# Editing a minibinder against a DUF3168 domain-containing protein

The target is a DUF3168 domain-containing protein from Bacillaceae.

Target sequence: MIKQENKLAADLEGSFDLPVFVDEASEDELPADNNYFLIVYGDLFQTNTEGNLSQEVYVVFISEDNPQIESQSIDIVTLGVRVSGFVFSRSIKERIQKGETDDFFNRVTFIFRRLLKHER

Starting binder: RRRVYSLLRVRVGDETYTFLIFYQRGNVSATALPRDSRVLSAREAPDGIVRIRVRIGDDYYLFTLQREGNRFRLVSVERVRQ

The predicted pose of the binder on its target:
Amino acid sequence: MIKQENKLAADLEGSFDLPVFVDEASEDELPADNNYFLIVYGDLFQTNTEGNLSQEVYVVFISEDNPQIESQSIDIVTLGVRVSGFVFSRSIKERIQKGETDDFFNRVTFIFRRLLKHER
Amino acid sequence: RRRVYSLLRVRVGDETYTFLIFYQRGNVSATALPRDSRVLSAREAPDGIVRIRVRIGDDYYLFTLQREGNRFRLVSVERVRQ
């Protein structure tokens, strides 16, 4: 049995030693230090080739005061493209204010597309 | 049981635009996923109304959402001036 989405989560958790949430995360489950991954799978849609499906996959990396964020971003993309059928599109880097404080955290959203072949 | 994100899809003209809406520790923020769009601001009012200002191409929009538990319902999309 092959479980492609479990490989990405497992690789991220293993490489970064951080929590990885797949599709579901409640606010009370989040680590207090704001260092974690969220993987969001978009809808499936049909490509030009009959029998092939495509899906956007968003890897959201939350970190605080992270001087290694640029090198880690490269590692995240590298891990993502090793998953069969994944192609990296782009990343969106944002600094997000924590409530009404002067404190911020980083949110980097990595956008992948994955090709899923229809099994006969 | 409050989720930290929702996917929101909004049809504007002939195009569908996708956003990730994040909610953490009482704060709302959003990320526009298509290249030709950008979230300018996201604000939550006390009554669970969330207003997101978005630039799509050369146009500006105000998305008004109603929070319903851990999901958002699109109330309106208004084309606005800068």
């Amino acid at each position: 049995m092959i479980k492609q989405e479990n490989k990405l989560a497992a690789d991220l958790e293993g490489s970064f030693d951080l929590p990885v949430f797949v599709d579901e995360a409640s606010e009370d489950e989040l680590p207090a230090d704001n260092n974690y991954f969220l993987i969001v799978y978009g809808d499936l849609f049909q490509t030009n080739t009959e029998g092939n499906l495509s899906q956007e996959v968003y890897v959201v990396f939350i970190s605080e005061d992270n001087p290694q964020i640029e090198s880690q971003s490269i590692d995240i993309v590298t891990l993502g493209v090793r998953v069969s059928g994944f192609v990296f599109s782009r990343s969106i880097k944002e600094r997000i204010q924590k409530g009404e404080t002067d404190d911020f955290f980083n949110r980097v959203t990595f956008i992948f597309r994955r090709l899923l072949k229809h099994e006969r | 049981r409050r989720r930290v994100y929702s996917l929101l899809r909004v049809r504007v003209g002939d195009e569908t635009y996708t956003f990730l809406i994040f909610y953490q520790r009482g704060n709302v923020s959003a990320t526009a996923l298509p290249r030709d769009s950008r979230v300018l601001s996201a604000r939550e009012a006390p009554d669970g109304i969330v207003r997101i200002r978005v630039r799509i191409g050369d146009d500006y929009y105000l998305f008004t959402l109603q929070r319903e538990g851990n999901r958002f319902r699109l109330v309106s999309v208004e084309r606005v001036r800068q």

All structures and binding effects here are computed, not measured, and could be mistaken.

## Serine in place of Ala30

Is predicted binding impaired by serine in place of the binder's Ala30? Yes, it is impaired, so the starting design remains the template. Both residues only graze the target's Glu94 and Arg107, and the added hydroxyl finds no partner there. Farther off, binder Arg2 loses its backbone hydrogen bond with target Glu27, and binder Arg35 stops packing against target Arg90. The local contacts do not explain these losses.

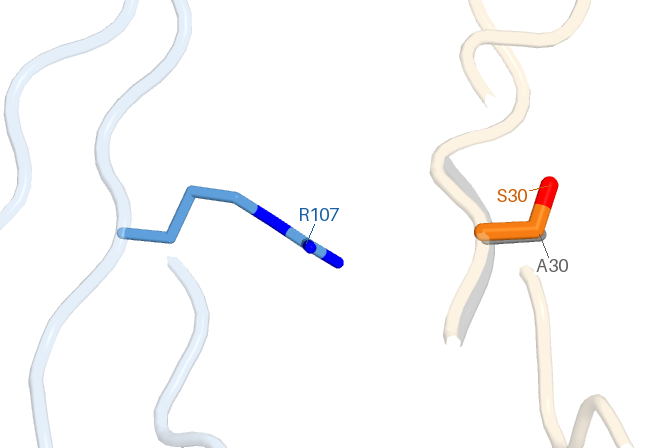
Serine in place of binder Ala30 near target Arg107, with the old side chain gray, the new one orange and target residues blue. Here and below, any dashes link polar atoms that lie close in one sampled model; the text follows the consensus of the predictions, so the two can differ.

## Asparagine in place of Pro34

Would you expect asparagine in place of the binder's Pro34 to improve, impair or maintain binding? It likely improves it greatly, and this mutant becomes the template. Either loop residue merely brushes target Arg90. Binder Arg3 gains a hydrogen bond to the backbone of target Asp23, while binder Arg25 loses one to target Glu27. That trade hardly explains so large a gain. Perhaps removing proline's rigid ring lets the loop settle more comfortably.

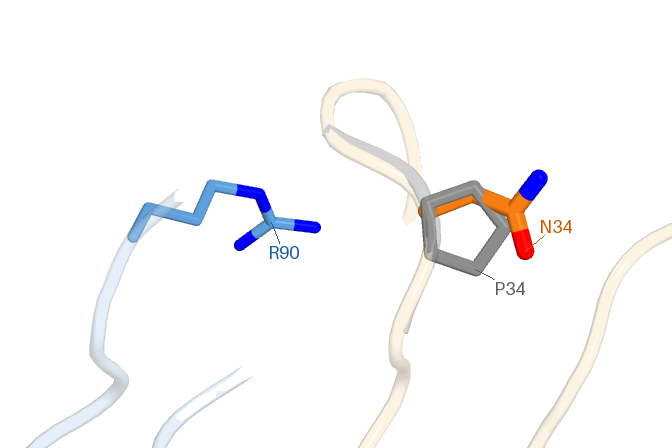
Asparagine in place of binder Pro34, beside target Arg90.

## Glutamine in place of Arg2

Should a mutant with glutamine in place of the binder's Arg2 keep, gain or lose binding? It is predicted to keep it, and the template stays. Arginine makes a salt bridge and a backbone hydrogen bond with target Glu27, whereas neutral glutamine only skims that loop. Binder Arg3 and Gln24 also lose contacts. Binder Arg25 now hydrogen-bonds to Glu27 and packs against it, which may compensate.

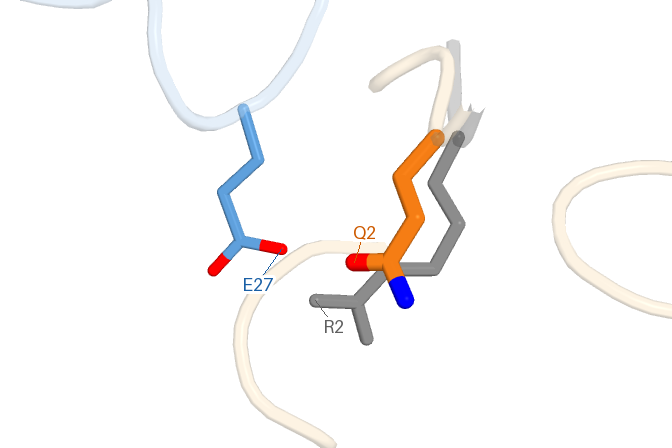
Glutamine in place of binder Arg2, beside target Glu27.

## Methionine in place of Arg9

What is the predicted outcome of methionine in place of the binder's Arg9? No meaningful shift, so the edit is set aside. Uncharged methionine gives up this strand's salt bridge with target Asp43. Binder Arg25 regains its bond to target Glu27, and binder Gln24 loses one to target Tyr36. The salt bridge appears dispensable, perhaps because water competes for both charges.

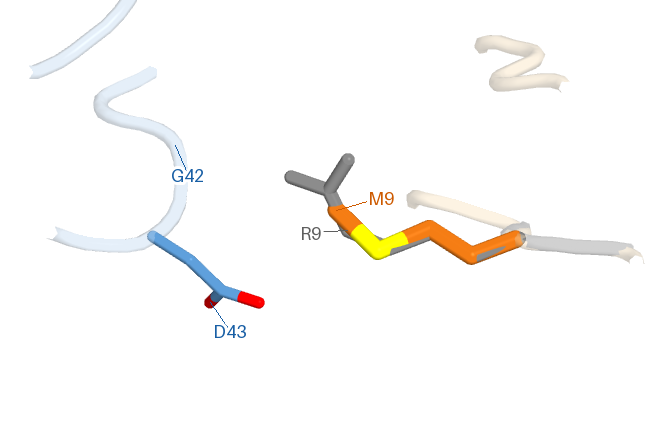
Methionine in place of binder Arg9, near target Gly42 and Asp43.

## Methionine in place of Gln24

Does methionine in place of the binder's Gln24 impair predicted binding? No, it is preserved, and the template is unchanged. Glutamine hydrogen-bonds to target Tyr36 and rests on Phe105. Methionine drops the bond but packs against both Phe105 and Ile62, and binder Arg25 again bonds to target Glu27. This mixed polar and greasy patch seems to accept either chemistry.

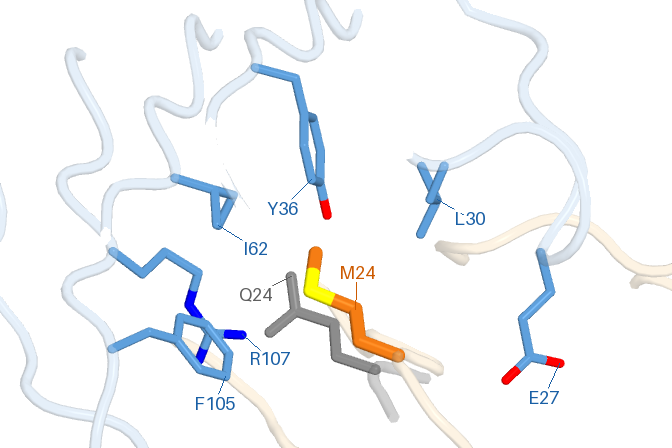
Methionine in place of binder Gln24, among target Glu27, Leu30, Tyr36, Ile62, Phe105 and Arg107.

## Lysine in place of Thr31

What would you estimate for lysine in place of the binder's Thr31: better, worse or similar binding? Likely far worse, and the edit is dropped. Threonine, on the third strand, packs against the target's Ile92 and Glu94 and hydrogen-bonds to Glu94 and Arg107. The mutant cannot be placed reliably on the target, so its contacts are unknown. Plausibly, lysine is too long for this niche and brings a positive charge too near Arg107.

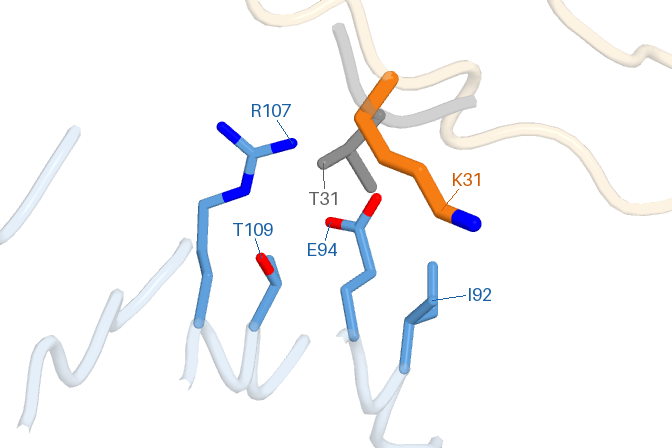
Lysine in place of binder Thr31, among target Ile92, Glu94, Arg107 and Thr109.

## Isoleucine in place of Ala32

With isoleucine in place of the binder's Ala32, is binding expected to hold, rise or fall? It is likely to rise, and this mutant is the new template. Both residues make only glancing contact with target Ile92. Binder Gln24 shifts from target Phe105 to Leu30 and Asn34, binder Arg25 bonds to target Glu27, and binder Arg3 and Leu7 lose contacts. Isoleucine favors strands, so it may help indirectly by steadying the one that carries Thr31.

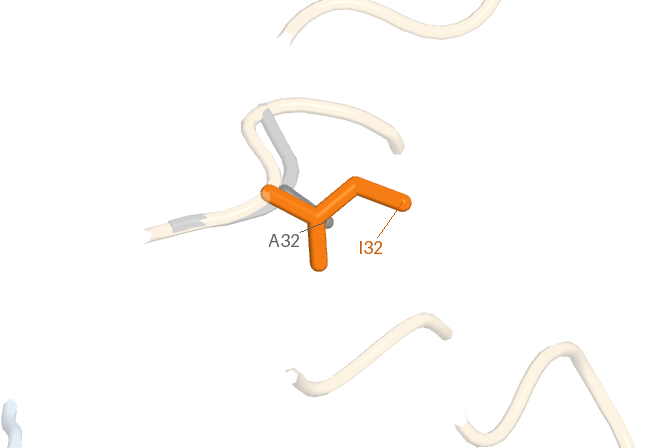
Isoleucine in place of binder Ala32, with no target residue close enough to draw.

## Arginine in place of Asn27

What happens to predicted binding with arginine in place of the binder's Asn27? It falls, so asparagine stays. Both pack against target Gly99, and arginine adds a hydrogen bond to its backbone. The contacts leave the decline unexplained, but they show that an extra bond need not make a better design.

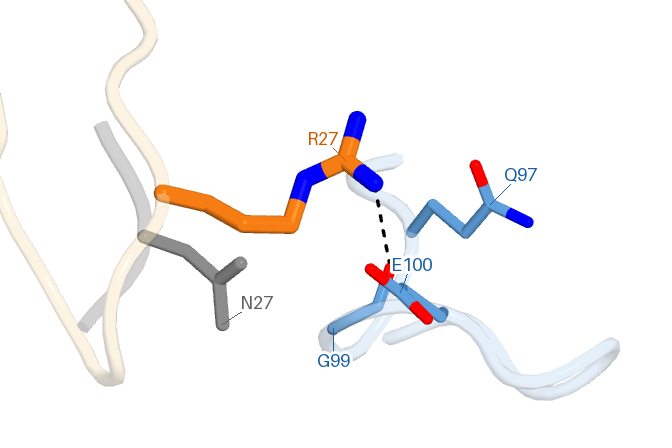
Arginine in place of binder Asn27, near target Gln97, Gly99 and Glu100.

## Aspartate in place of Asn70

Is binding expected to suffer with aspartate in place of the binder's Asn70? No, it is preserved, and the template stands. Neither loop residue steadily touches the target, which probably makes the new charge harmless. Binder Asn27 gains a bond to the backbone of target Gly99, and binder Leu33 packs on target Ile111, without evident benefit.

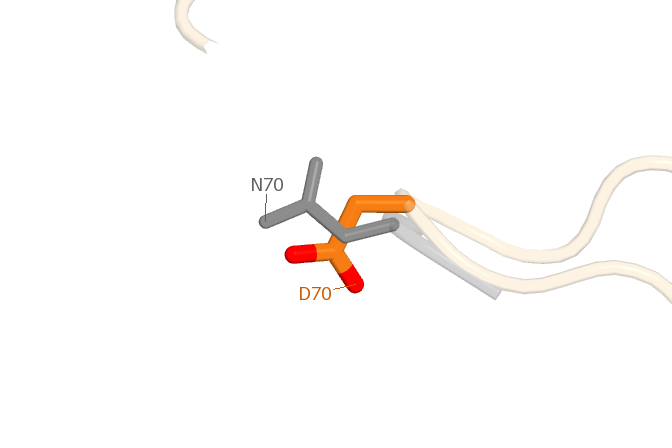
Aspartate in place of binder Asn70, with no target residue within drawing range.

## Glycine in place of Asp14

Would glycine in place of the binder's Asp14 improve, impair or maintain binding? The prediction is that it maintains it, and the edit is not kept. This loop position has no lasting target contact before or after, so its charge seems unneeded. Binder Arg3 gains a bond to the backbone of target Asp23, while binder Val4 slips off target Glu27.

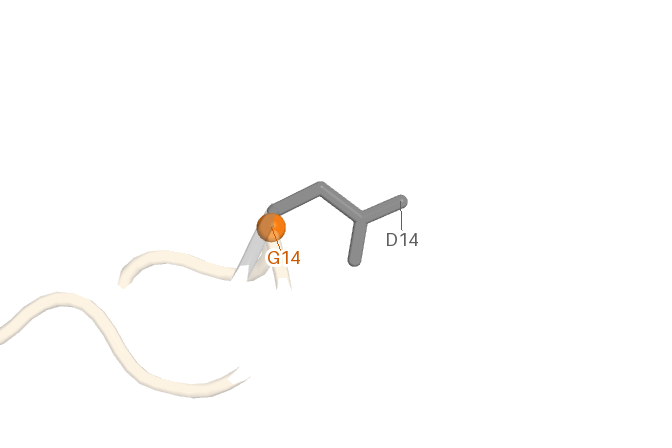
Glycine in place of binder Asp14, with no target residue near enough to show.

## Asparagine in place of Tyr5

Is a mutant with asparagine in place of the binder's Tyr5 expected to keep, gain or lose binding? It likely keeps it, so the template stays. On the first strand, tyrosine packs against the target's Asp23, Leu38 and Val40 and hydrogen-bonds to the Asp23 backbone. Asparagine packs only on Leu38 but bonds to the backbones of Asp23 and Ala25. Binder Arg3 and Leu7 add packing on target Glu24 and Val40, respectively. The aromatic ring appears replaceable.

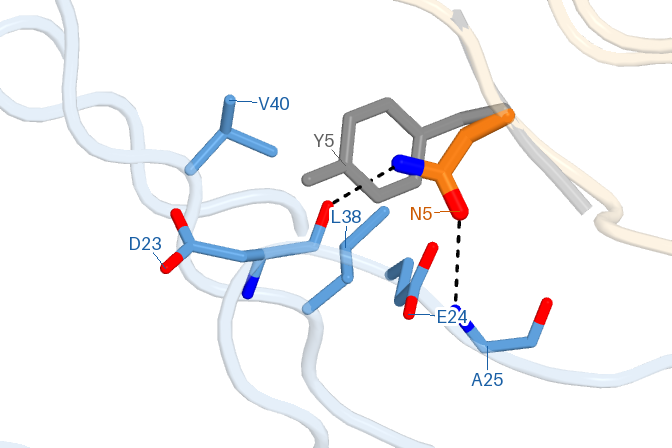
Asparagine in place of binder Tyr5, among target Asp23, Glu24, Ala25, Leu38 and Val40.

## Asparagine in place of Leu20, serine in place of Ala30

What is the computed outcome of asparagine in place of the binder's Leu20 together with serine in place of Ala30? A reduction, and neither edit is kept. Leucine packs on target Val40, and in this template Ala30's backbone hydrogen-bonds to target Arg107. Both replacements merely graze Arg107. Binder Phe22 leaves target Val60 and binder Tyr5 leaves target Asp23, and new contacts from binder Tyr5, Leu7 and Arg9 do not make up the difference. A polar amide probably suits this hydrophobic patch poorly, but serine alone was already unfavorable, so the blame cannot be divided.

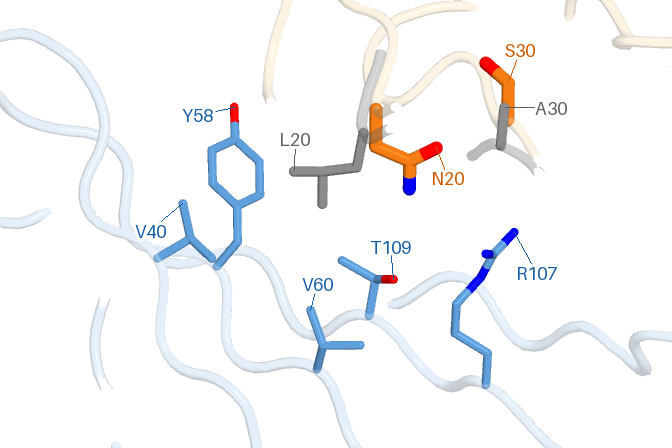
Asparagine in place of binder Leu20 and serine in place of Ala30, near target Val40, Tyr58, Val60, Arg107 and Thr109.

## Valine in place of Tyr5, tyrosine in place of Phe72

Is predicted binding impaired by valine in place of the binder's Tyr5 together with tyrosine in place of Phe72? Not at all: it is enhanced, and both edits enter the template. Valine gives up tyrosine's contacts with target Asp23 but still packs on Leu38 and Val40. Binder Val4 and Phe22 now reach Leu38 too, and binder Tyr23 meets target Glu27, while binder Arg9 and Gln24 lose contacts. Position 72 has no steady target contact either way. The smaller valine may let its neighbors close around Leu38, though neither edit is tested alone.

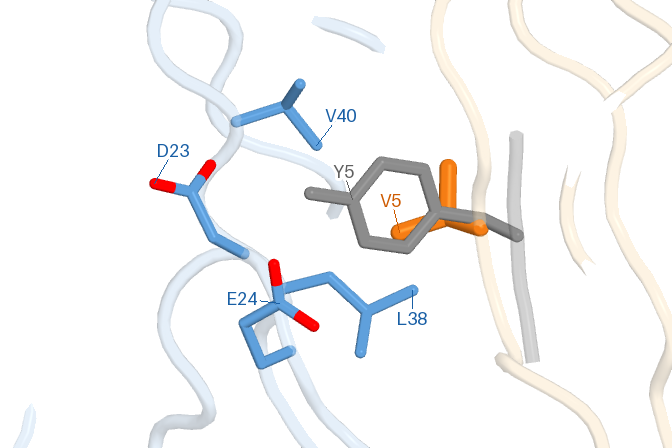
Valine in place of binder Tyr5, near target Asp23, Glu24, Leu38 and Val40.

## Glutamine in place of Arg9

How would you expect binding to fare with glutamine in place of the binder's Arg9? It is likely maintained, and arginine stays. In this template arginine only brushes target Asp43, as does glutamine. As with methionine, the charge seems optional.

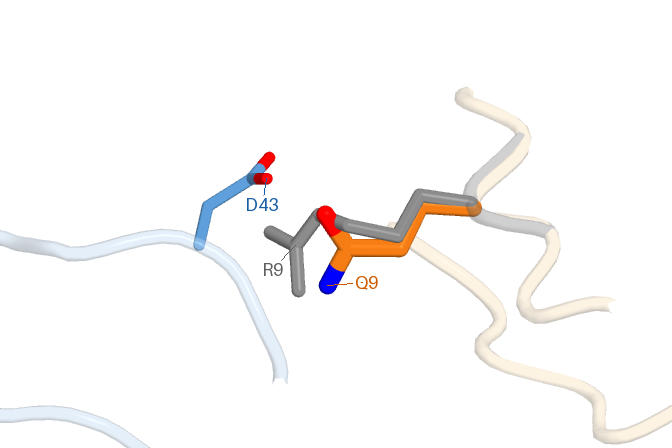
Glutamine in place of binder Arg9, beside target Asp43.

## Glutamine in place of Arg25, histidine in place of Arg38

With glutamine in place of the binder's Arg25 and histidine in place of Arg38, should binding hold, rise or fall? It is predicted to hold, and the template is retained. Glutamine keeps arginine's hydrogen bonds with the target's Glu27 and Asn34 but loses those to the backbones of its Pro31 and Ala32. Histidine loses the bond to the backbone of target Lys93. Binder Gln24 returns to target Phe105, perhaps offsetting these losses.

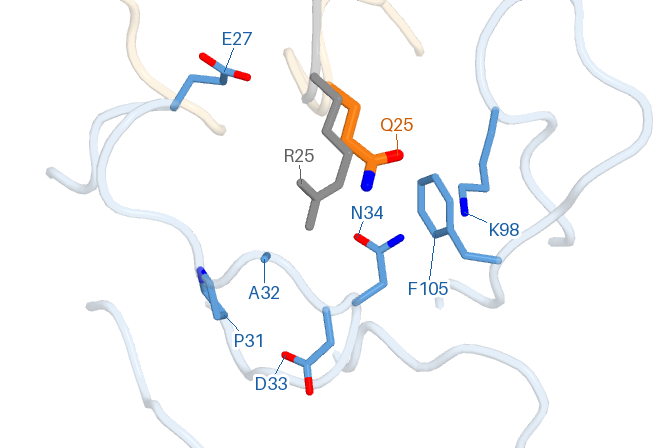
Glutamine in place of binder Arg25, among target Glu27, Pro31, Ala32, Asp33, Asn34, Lys98 and Phe105.

## Alanine in place of Ser29

What is the predicted outcome of alanine in place of the binder's Ser29? A reduction, so serine stays. Serine hydrogen-bonds to target Arg107, while alanine, lacking the hydroxyl, scarcely reaches it. Binder Ala30 also loses its backbone bond to Arg107, and binder Arg25 and Arg38 lose bonds, although binder Arg9 regains its salt bridge with target Asp43. The hydroxyl probably helps hold this strand against Arg107.

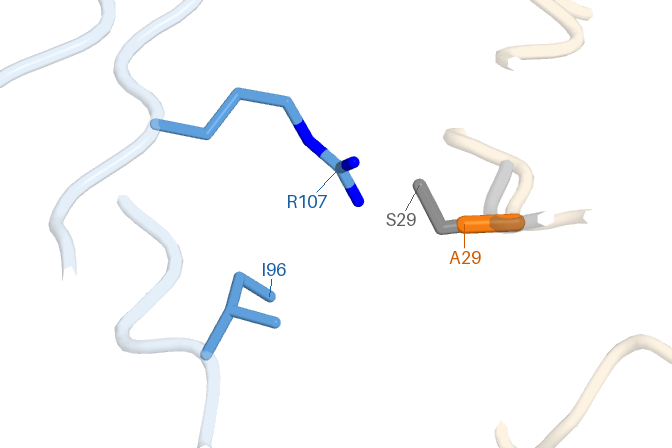
Alanine in place of binder Ser29, near target Ile96 and Arg107.

## What this target wants from a binder

The best design carries Val5, Ile32, Asn34 and Tyr72. It is predicted to bind far better than the starting design, with a confidently modelled interface.

Final binder: RRRVVSLLRVRVGDETYTFLIFYQRGNVSATILNRDSRVLSAREAPDGIVRIRVRIGDDYYLFTLQREGNRYRLVSVERVRQ

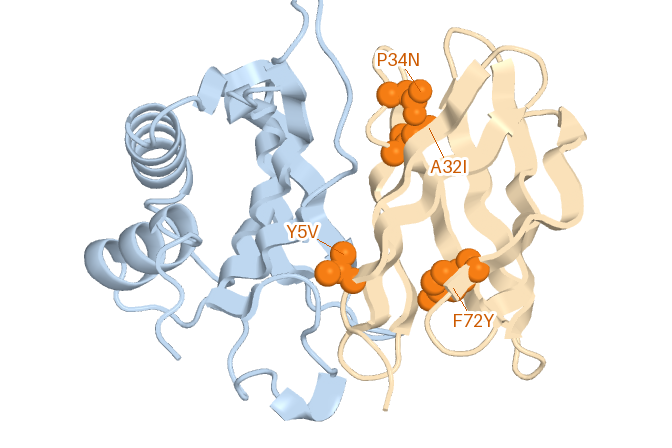
The final complex, with the target pale blue, the binder pale orange and side chains that differ from the start as orange spheres.

The predictions favor small hydroxyl side chains at binder positions 29 and 31, bonded to target Arg107 and, for Thr31, also to Glu94. Between them, alanine is preferred to serine. They also favor hydrophobic cover: binder Val4, Val5, Leu7, Leu20, Phe22 and Leu33 lie across the target's Leu38, Val40, Tyr58, Val60 and Ile111, although most are not tested individually and position 5 tolerates asparagine. Binder Arg2 and Val4 add backbone pairing with target Glu27 and Ala25.

Isoleucine at binder position 32 and asparagine at 34 are favored despite little direct contact, while the arginines at 2, 9, 25 and 38 appear replaceable. The predictions argue against arginine at 27, serine at 30 (alone or with asparagine at 20), removing the hydroxyl at 29 and, most strongly, lysine at 31.